# Designing an antibody Fv against small ribosomal subunit protein bS16

The target is bS16 from Chitinophagaceae: MPVKIRLQRHGSKKRPFYFIVVADARSPRDGKFIQKLGTYNPLTVPASVQLDRQKALDWLHKGAQPTDTVRRILSFKGVLYLKHLLRGVKLGLFDDAAAMEKFQVWHSEHEAQLKKRQEANARDRRPRRPMAPTGPKRSES

The starting Fv, numbered sequentially along each chain: VH: EVQLVESGGGLVQPGGSLRLSCATSGYIFDVMSFHWVRQAPGKGLEWVASIKVRSGETNYNQRFKGRFTISLDKSKRTAYLQMNSLRAEDTAVYYCASSLLFGLQYWGQGTLVTVSS VL: DIQMTQSPSSLSASVGDRVTITCRASQSIRRRRLHALHWYQQKPGKAPKVLISYANLLQSGVPSRFSGSGSGTDFTLTISSLQPEDFATYYCQHSYSTPWTFGQGTKVEIK

In silico complex, binder last:
């Protein structure tokens, strides 16, 4: 039977909050599900994702089909990269230690970029008076 | 979800043999490995052996001097630990654990082996 | 074989305390940027549970009060604010080479 990984809406009308769930494709979107994999809060800045990578990877291996939005979440949390790396190990392109070295490089870069976005968002909270759209204007010497 | 269930523990006399089984009720990736880890009463964890699913490569803690043999039956999704020439100091809870890249991620609840006269 | 030495062997702490456990490998367990060091929690009568992989990679479902750091031979597990469910025994373990070895454990008890 087809199995989907999709978002299930929770929270209030103006403040949505989602469960990331595995469900039979024939089940109503907001009805029964087989397993909860995590949560997604789009209202935080940056958006908050809590995800069980191991359970998500297991369901992908079993052939569960993520929706487009869930696929982006899986990409953001590195699950799709892990899946790619495990394929490389299975094909004999590198061993499991090398796969984890590659993942740790990705994870370190990802965490650094996330920190930079959080710092930039903090700086941009205060409105600024209008100024020139670029750096300092050249002045006559 | 990956679940591991050990069986085959029990009471055995010194010099005896015992085969432990570790059956999974979940999936197995070809890139996973299975491990046996033991814990004597009141003591810490001791790694015993491992087997890689895809290659069949085995590795052993040399403390056991070839007395223990790990194997895997892929069709039954079951790993085994054959223990020979058992000694009193082999008395422990034996855990089956499996690894998919991130250390020993999945553990069974253990099976007790008691070696005494 | 690589020996893993934990310190302390036991400690007593109160809820809310910051707890630090150290682990030293007898030789480097580093492969380039990868540190083959993992942390486990074990409660009485239960199987161990992995908390942190590769020194600092927090596993899913593990609270953010747990963190890991270190490199080469010296590693640290930190619990920033101890909770009642955190009273357990903690093990470090290397997967750098065979045999894999565990530290002797650190028992964290309620004061």
């Amino acid at each position: 039977m087809p199995v989907k990984i999709r978002l299930q809406r929770h929270g209030s009308k103006k403040r949505p909050f989602y469960f990331i769930v595995v469900a039979d494709a024939r089940s109503p979107r907001d009805g029964k599900f087989i397993q909860k994999l995590g949560t997604y809060n789009p209202l935080t800045v940056p958006a908050s994702v809590q995800l069980d990578r191991q359970k998500a990877l297991d369901w992908l291996h079993k052939g569960a089909q993520p929706t487009d939005t869930v696929r982006r979440i899986l990409s953001f949390k590195g699950v799709l990269y892990l899946k790619h790396l495990l394929r490389g190990v299975k094909l004999g392109l590198f061993d499991d230690a090398a796969a984890m070295e590659k993942f740790q490089v990705w994870h370190s870069e990802h965490e650094a970029q996330l920190k930079k976005r959080q710092e930039a968002n903090a700086r941009d909270r205060r409105p600024r008076r209008p100024m020139a759209p670029t750096g300092p204007k050249r002045s006559e010497s | 979800e990956v679940q591991l269930v050990e069986s085959g523990g029990g009471l055995v006399q010194p010099g005896g043999s015992l085969r432990l089984s570790c059956a999974t009720s979940g999936y197995i990736f070809d890139v996973m490995s299975f491990h046996w880890v033991r814990q004597a009463p009141g003591k810490g964890l001791e790694w015993v052996a491992s087997i890689k699913v895809r290659s069949g490569e085995t590795n052993y803690n040399q403390r056991f001097k070839g007395r223990f043999t790990i194997s895997l039956d892929k069709s039954k999704r079951t790993a085994y630990l054959q223990m020979n020439s058992l000694r009193a100091e082999d008395t422990a809870v034996y855990y089956c654990a499996s690894s998919l890249l991130f250390g020993l991620q999945y553990w069974g609840q253990g099976t007790l082996v008691t070696v005494s006269s | 074989d690589i020996q893993m030495t934990q310190s302390p062997s036991s400690l007593s702490a109160s809820v809310g305390d910051r707890v630090t456990i150290t682990c030293r490998a007898s030789q480097s367990i580093r492969r380039r940027r990868l540190h083959a060091l993992h942390w486990y929690q074990q409660k009485p009568g239960k199987a161990p549970k992995v908390l942190i992989s590769y020194a600092n990679l927090l596993q899913s479902g593990v609270p953010s009060r747990f963190s890991g750091s270190g490199s080469g031979t010296d590693f640290t597990l930190t619990i920033s604010s101890l909770q009642p469910e955190d009273f357990a025994t903690y093990y470090c373990q290397h997967s750098y080479s065979t045999p894999w070895t565990f530290g002797q454990g650190t028992k964290v008890e309620i004061k």

All structures and outcomes here are computed predictions, untested by experiment.

## Round 1: heavy-chain Arg54 to Ile and Phe102 to Ile

What does isoleucine do in CDR-H2 and CDR-H3?

Prediction: The pair ranks far worse, with no reliable binding pose. In the incumbent, Arg54 lies against target Lys90, and Phe102 against target Leu82, Met100 and Phe103. Isoleucine may cover that hydrophobic patch poorly, though either mutation could be responsible.

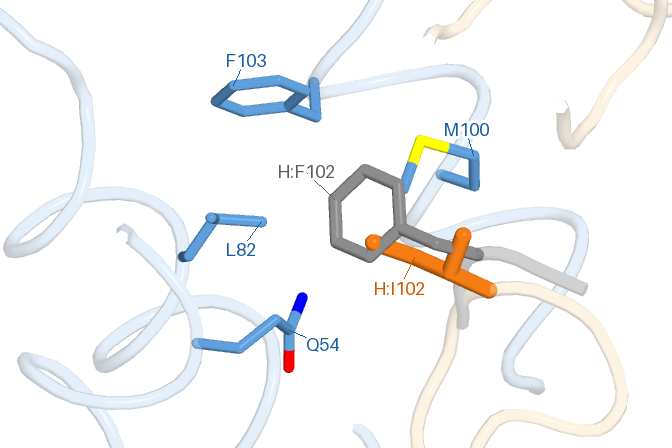
Heavy-chain Phe102 to Ile (old side chain gray, new orange) near target Leu82, Met100 and Phe103 (blue). In every panel, a dashed line is a polar contact in that particular model; the discussion ignores those that don't recur across predictions.

## Round 2: heavy-chain Val31 to Gly, light-chain Leu34 to Arg

Can CDR-H1 and CDR-L1 each spare a hydrophobic side chain?

Prediction: Predicted binding is sharply reduced, and the pose becomes uncertain. Glycine removes the side chain touching target Leu86, Val89 and Lys90, while arginine puts charge where leucine meets target Ala97 and Met100. Both plausibly cost nonpolar contact.

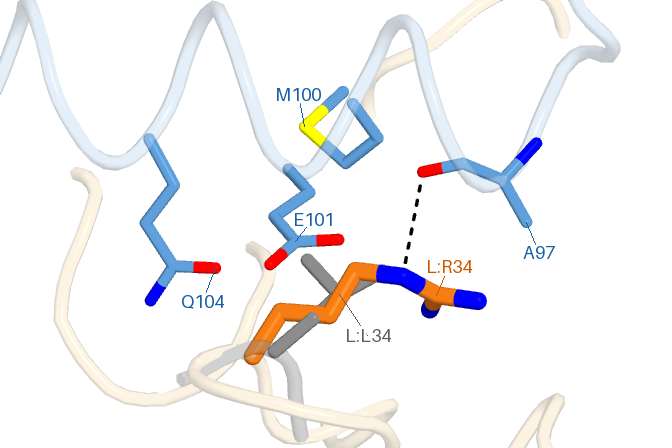
Light-chain Leu34 to Arg near target Ala97 and Met100.

## Round 3: heavy-chain Leu101 to Tyr and Phe102 to Val

What if CDR-H3's aromatic ring moves back one position?

Prediction: This is expected to hurt badly, and no convincing complex forms. Leu101 contacts target Leu86, Asp96 and Met100, sharing that methionine with Phe102. Reshaping both probably spoils a close hydrophobic fit.

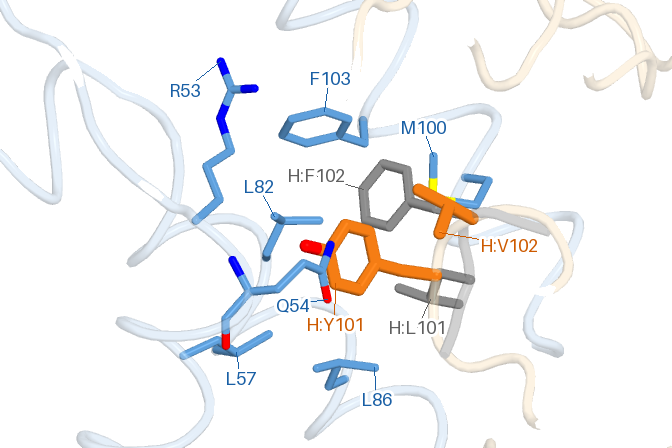
Heavy-chain Leu101 to Tyr and Phe102 to Val, overlaid on the earlier pose, near target Leu82, Leu86 and Met100.

## Round 4: heavy-chain Tyr27 to Glu

How does an acid fare here in CDR-H1?

Prediction: It ranks about the same, so the incumbent stays. Tyrosine rests against target Lys62, whereas glutamate touches target Asp58 and His61, with a backbone hydrogen bond to Asp58. Heavy-chain Asp30 loses its salt bridge to target Lys90, while heavy-chain Tyr106 gains a hydrogen bond to target Asp52. The changes may offset each other.

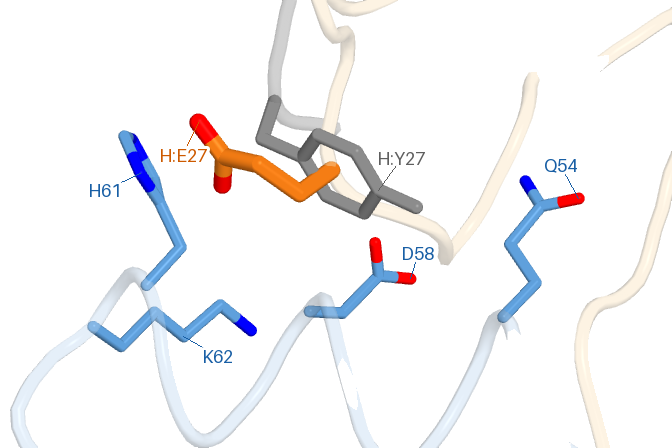
Heavy-chain Tyr27 to Glu near target Asp58, His61 and Lys62.

## Round 5: heavy-chain Tyr27 to Gly, Phe29 to Ser, Val31 to Ile and Leu101 to Tyr

What if CDR-H1 sheds two rings while CDR-H3 gains one?

Prediction: The variant ranks worse. All three mutated CDR-H1 positions let go of the target, including Phe29's former partners Leu57, Asp58 and His61. Tyr101 spreads across target Gln54, Leu57, Leu82, Leu86 and Met100, apparently without compensating. Since it can sit in a modelled interface, suspicion for round 3 shifts toward the loss of Phe102.

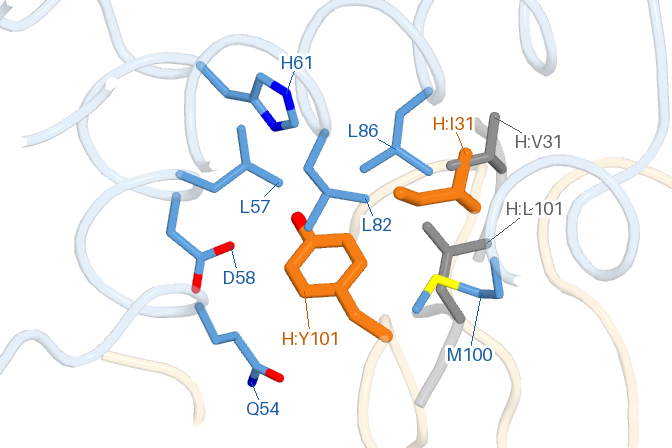
Heavy-chain Leu101 to Tyr and Val31 to Ile near target Leu57, Leu82, Leu86 and Met100.

## Round 6: heavy-chain Phe29 to Tyr

Does one added hydroxyl in CDR-H1 matter?

Prediction: Predicted binding is essentially unchanged, and the mutation is dropped. The ring trades contact with target Leu57, Asp58 and His61 for contact with target Leu86 and a hydrogen bond to Asp58. Heavy-chain Asp30 again loses its salt bridge, so this looks like an even exchange.

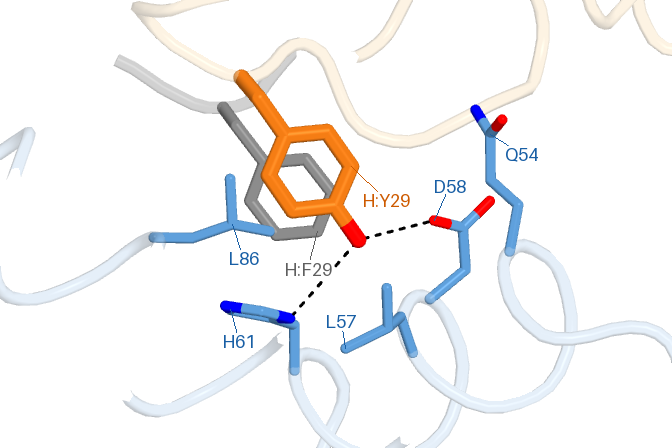
Heavy-chain Phe29 to Tyr near target Leu57, Asp58, His61 and Leu86.

## Round 7: light-chain Arg33 to Leu

What happens when CDR-L1 loses a charge?

Prediction: The ranking hardly moves, and arginine stays. It only grazes target Glu101 and Gln104, and leucine only grazes target Gln104 and Val105, so little seems at stake in this pose.

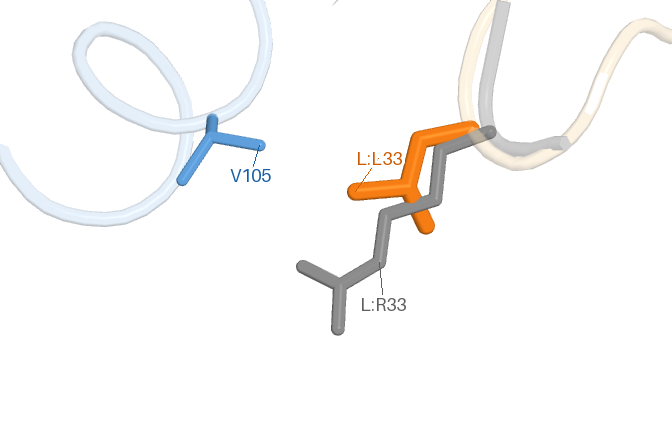
Light-chain Arg33 to Leu near target Val105.

## Round 8: heavy-chain Asp30 to Asn, light-chain Tyr54 to Phe

How do two conservative swaps, in CDR-H1 and CDR-L2, fare?

Prediction: Together they are expected to hurt. Phe54 keeps tyrosine's contact with target Met100, but neutral Asn30 gives up the salt bridge to target Lys90 and settles against target Leu57. Heavy-chain Val31 also loses target Leu86, Val89 and Lys90. That wider loss may matter more, since the bridge vanished harmlessly in rounds 4 and 6.

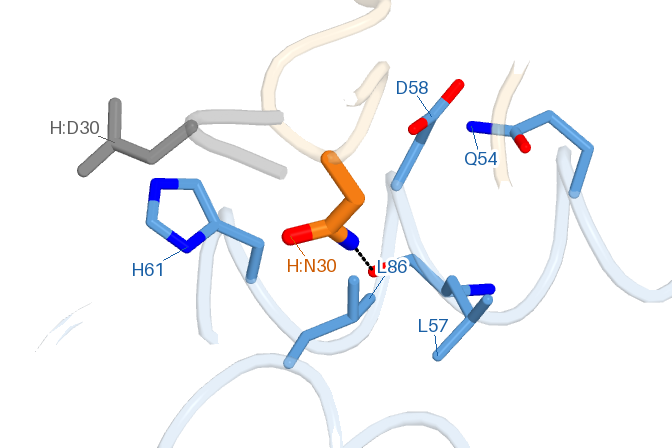
Heavy-chain Asp30 to Asn near target Leu57 and Leu86, with the old binder overlaid on the new pose.

## Round 9: heavy-chain Phe102 to Leu, light-chain Gln59 to Ser

Can leucine replace the CDR-H3 ring while a CDR-L2 residue shrinks?

Prediction: Predicted binding is greatly reduced, leaving no dependable pose. Gln59 merely brushes target Gln54, making Phe102 the likelier cause. Leucine is hydrophobic but lacks the broad, flat face that meets target Leu82, Met100 and Phe103.

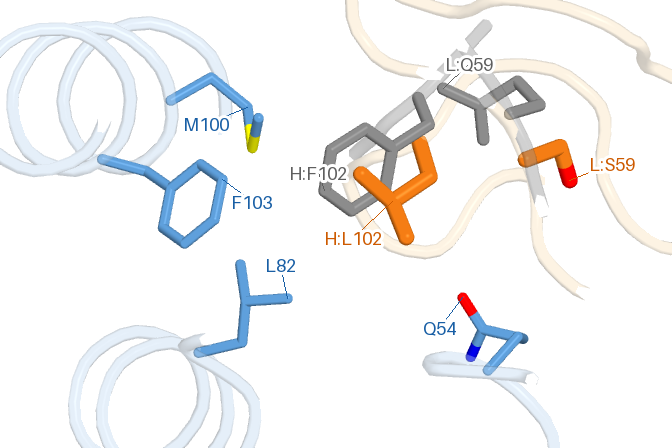
Heavy-chain Phe102 to Leu and light-chain Gln59 to Ser near target Gln54, Leu82, Met100 and Phe103.

## Round 10: heavy-chain Ile28 to Met

What does an unbranched side chain do here in CDR-H1?

Prediction: Predicted binding is improved, and this becomes the incumbent. Isoleucine has no lasting target contact, while methionine reaches target Leu57, Asp58 and His61. Its length and flexibility probably let it lie along that helix, outweighing losses that include heavy-chain Asp30's salt bridge and heavy-chain Val31's contact with target Leu86.

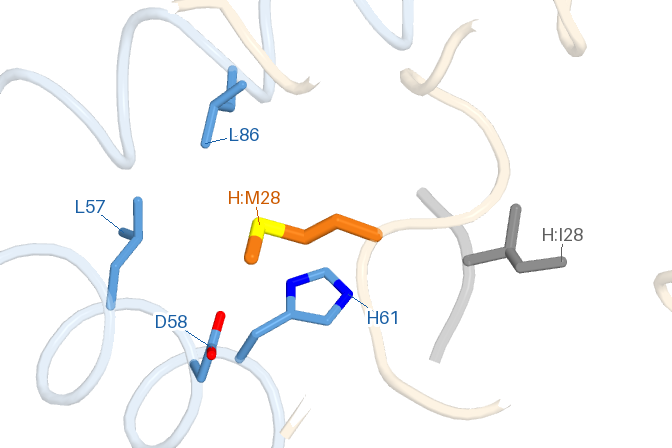
Heavy-chain Ile28 to Met near target Leu57, Asp58 and His61, with the old binder overlaid on the new pose.

## Round 11: heavy-chain Tyr27 to Trp, Leu100 to Val and Phe102 to Leu, light-chain Leu57 to Asp

What follows from changing CDR-H1, CDR-H3 and CDR-L2 together?

Prediction: The design ranks far worse and cannot be placed reliably. In the incumbent, Tyr27 touches target His61 and Lys62, Leu100 target Leu86, Phe102 target Leu82 and Met100, and Leu57 target His107. No cause is isolated, though replacing Phe102 again accompanies a lost pose.

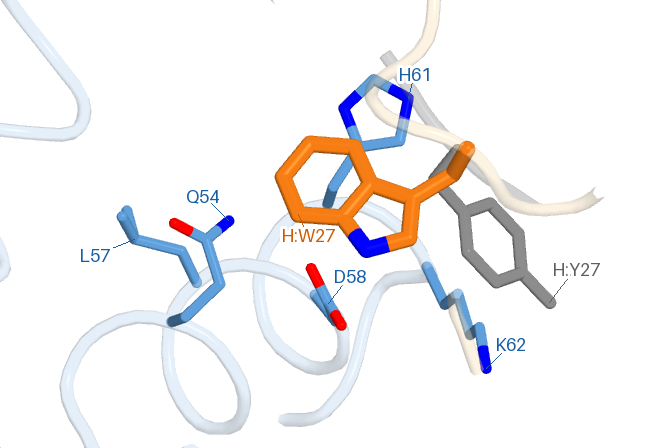
Heavy-chain Tyr27 to Trp near target Asp58, His61 and Lys62.

## Round 12: heavy-chain Val31 to Ile, light-chain Leu57 to Ile

What do small hydrophobic adjustments in CDR-H1 and CDR-L2 bring?

Prediction: The pair is expected to help, and both mutations carry forward. Ile31 keeps valine's contacts with target Val89 and Lys90, while Ile57 retains target His107 and adds target Phe103. Heavy-chain Asp30 regains its salt bridge, and hydrogen bonds involving backbone atoms link heavy-chain Arg54 to target Lys90 and light-chain Arg33 to target Glu101. A snugger fit is plausible, but neither mutation earns sole credit.

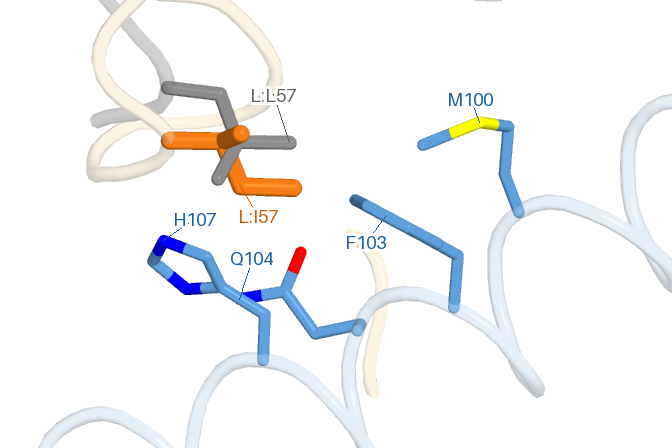
Light-chain Leu57 to Ile near target Phe103 and His107.

## Round 13: light-chain Arg32 to Lys and Leu58 to Asp

Do these CDR-L1 and CDR-L2 swaps shift the balance?

Prediction: The variant ranks level with the incumbent, which stays. Lysine, like arginine, only skims target Glu101. Asp58 turns leucine's faint contact with target Arg53 into a backbone hydrogen bond, which needs no acidic side chain.

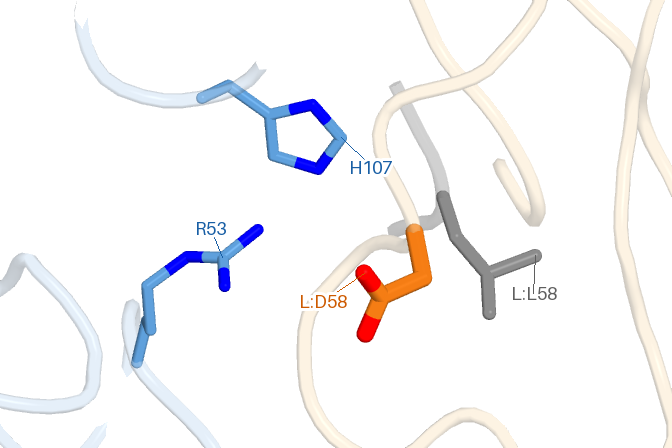
Light-chain Leu58 to Asp near target Arg53.

## Round 14: heavy-chain Ser99 to Lys, light-chain Ala36 to Phe, Gln59 to Met and Ser60 to Gly

How does a new CDR-H3 charge combine with these light-chain mutations?

Prediction: The combination ranks better and becomes the incumbent. Lys99 forms a salt bridge with target Asp96, where serine had no stable contact. Light-chain positions 36 and 59 stay unengaged, and Gly60 surrenders serine's hydrogen bonds to the backbone of target Arg53 and Gln54. Heavy-chain Tyr27 and light-chain Leu58 gain hydrogen bonds to target Asp58 and Arg53, respectively. The salt bridge is an appealing explanation, but it is never tested alone.

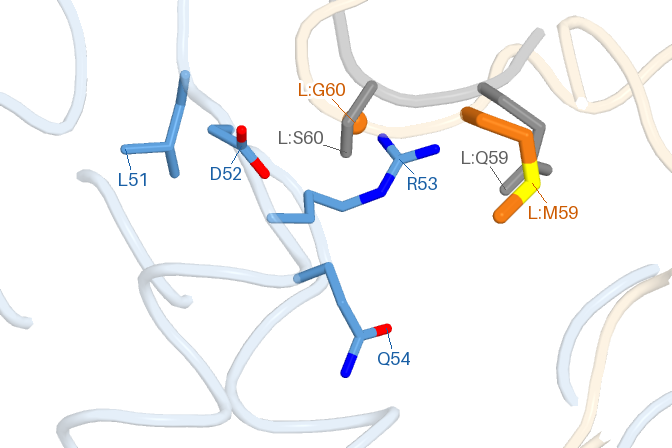
Light-chain Ser60 to Gly and Gln59 to Met near target Asp52, Arg53 and Gln54.

## What this target wants from a binder

The best design combines the mutations from rounds 10, 12 and 14 and ranks far better than the start: VH: EVQLVESGGGLVQPGGSLRLSCATSGYMFDIMSFHWVRQAPGKGLEWVASIKVRSGETNYNQRFKGRFTISLDKSKRTAYLQMNSLRAEDTAVYYCASKLLFGLQYWGQGTLVTVSS VL: DIQMTQSPSSLSASVGDRVTITCRASQSIRRRRLHFLHWYQQKPGKAPKVLISYANILMGGVPSRFSGSGSGTDFTLTISSLQPEDFATYYCQHSYSTPWTFGQGTKVEIK

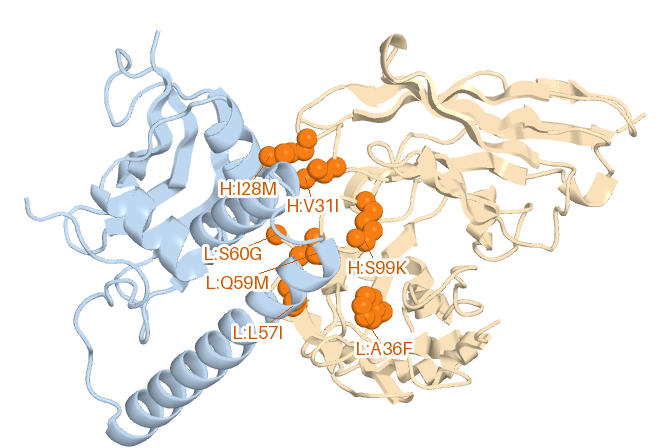
The final complex, with the target pale blue, the binder pale orange and mutated side chains as orange spheres.

The predictions favor hydrophobic coverage of target Leu82, Leu86 and Met100 by heavy-chain Leu100, Leu101 and Phe102, with light-chain Leu34 and Tyr54 also meeting Met100. Around this core, they favor flexible heavy-chain Met28 against target His61, and branched nonpolar side chains at heavy-chain 31 and light-chain 57, facing target Val89 and Phe103.

Polar partners complete the modelled interface. Heavy-chain Lys99 and light-chain Arg33 pair with target Asp96 and Glu101, although position 33 earlier tolerates leucine. Heavy-chain Tyr27, Gln105 and Tyr106 hydrogen-bond to target Gln54, and heavy-chain Arg54 to the backbone of target Val89 and Lys90.

The predictions discourage replacing heavy-chain Phe102 with a smaller aliphatic residue, stripping CDR-H1 of side chains, or putting charge at light-chain 34 or 57, though all these warnings come from combined mutations.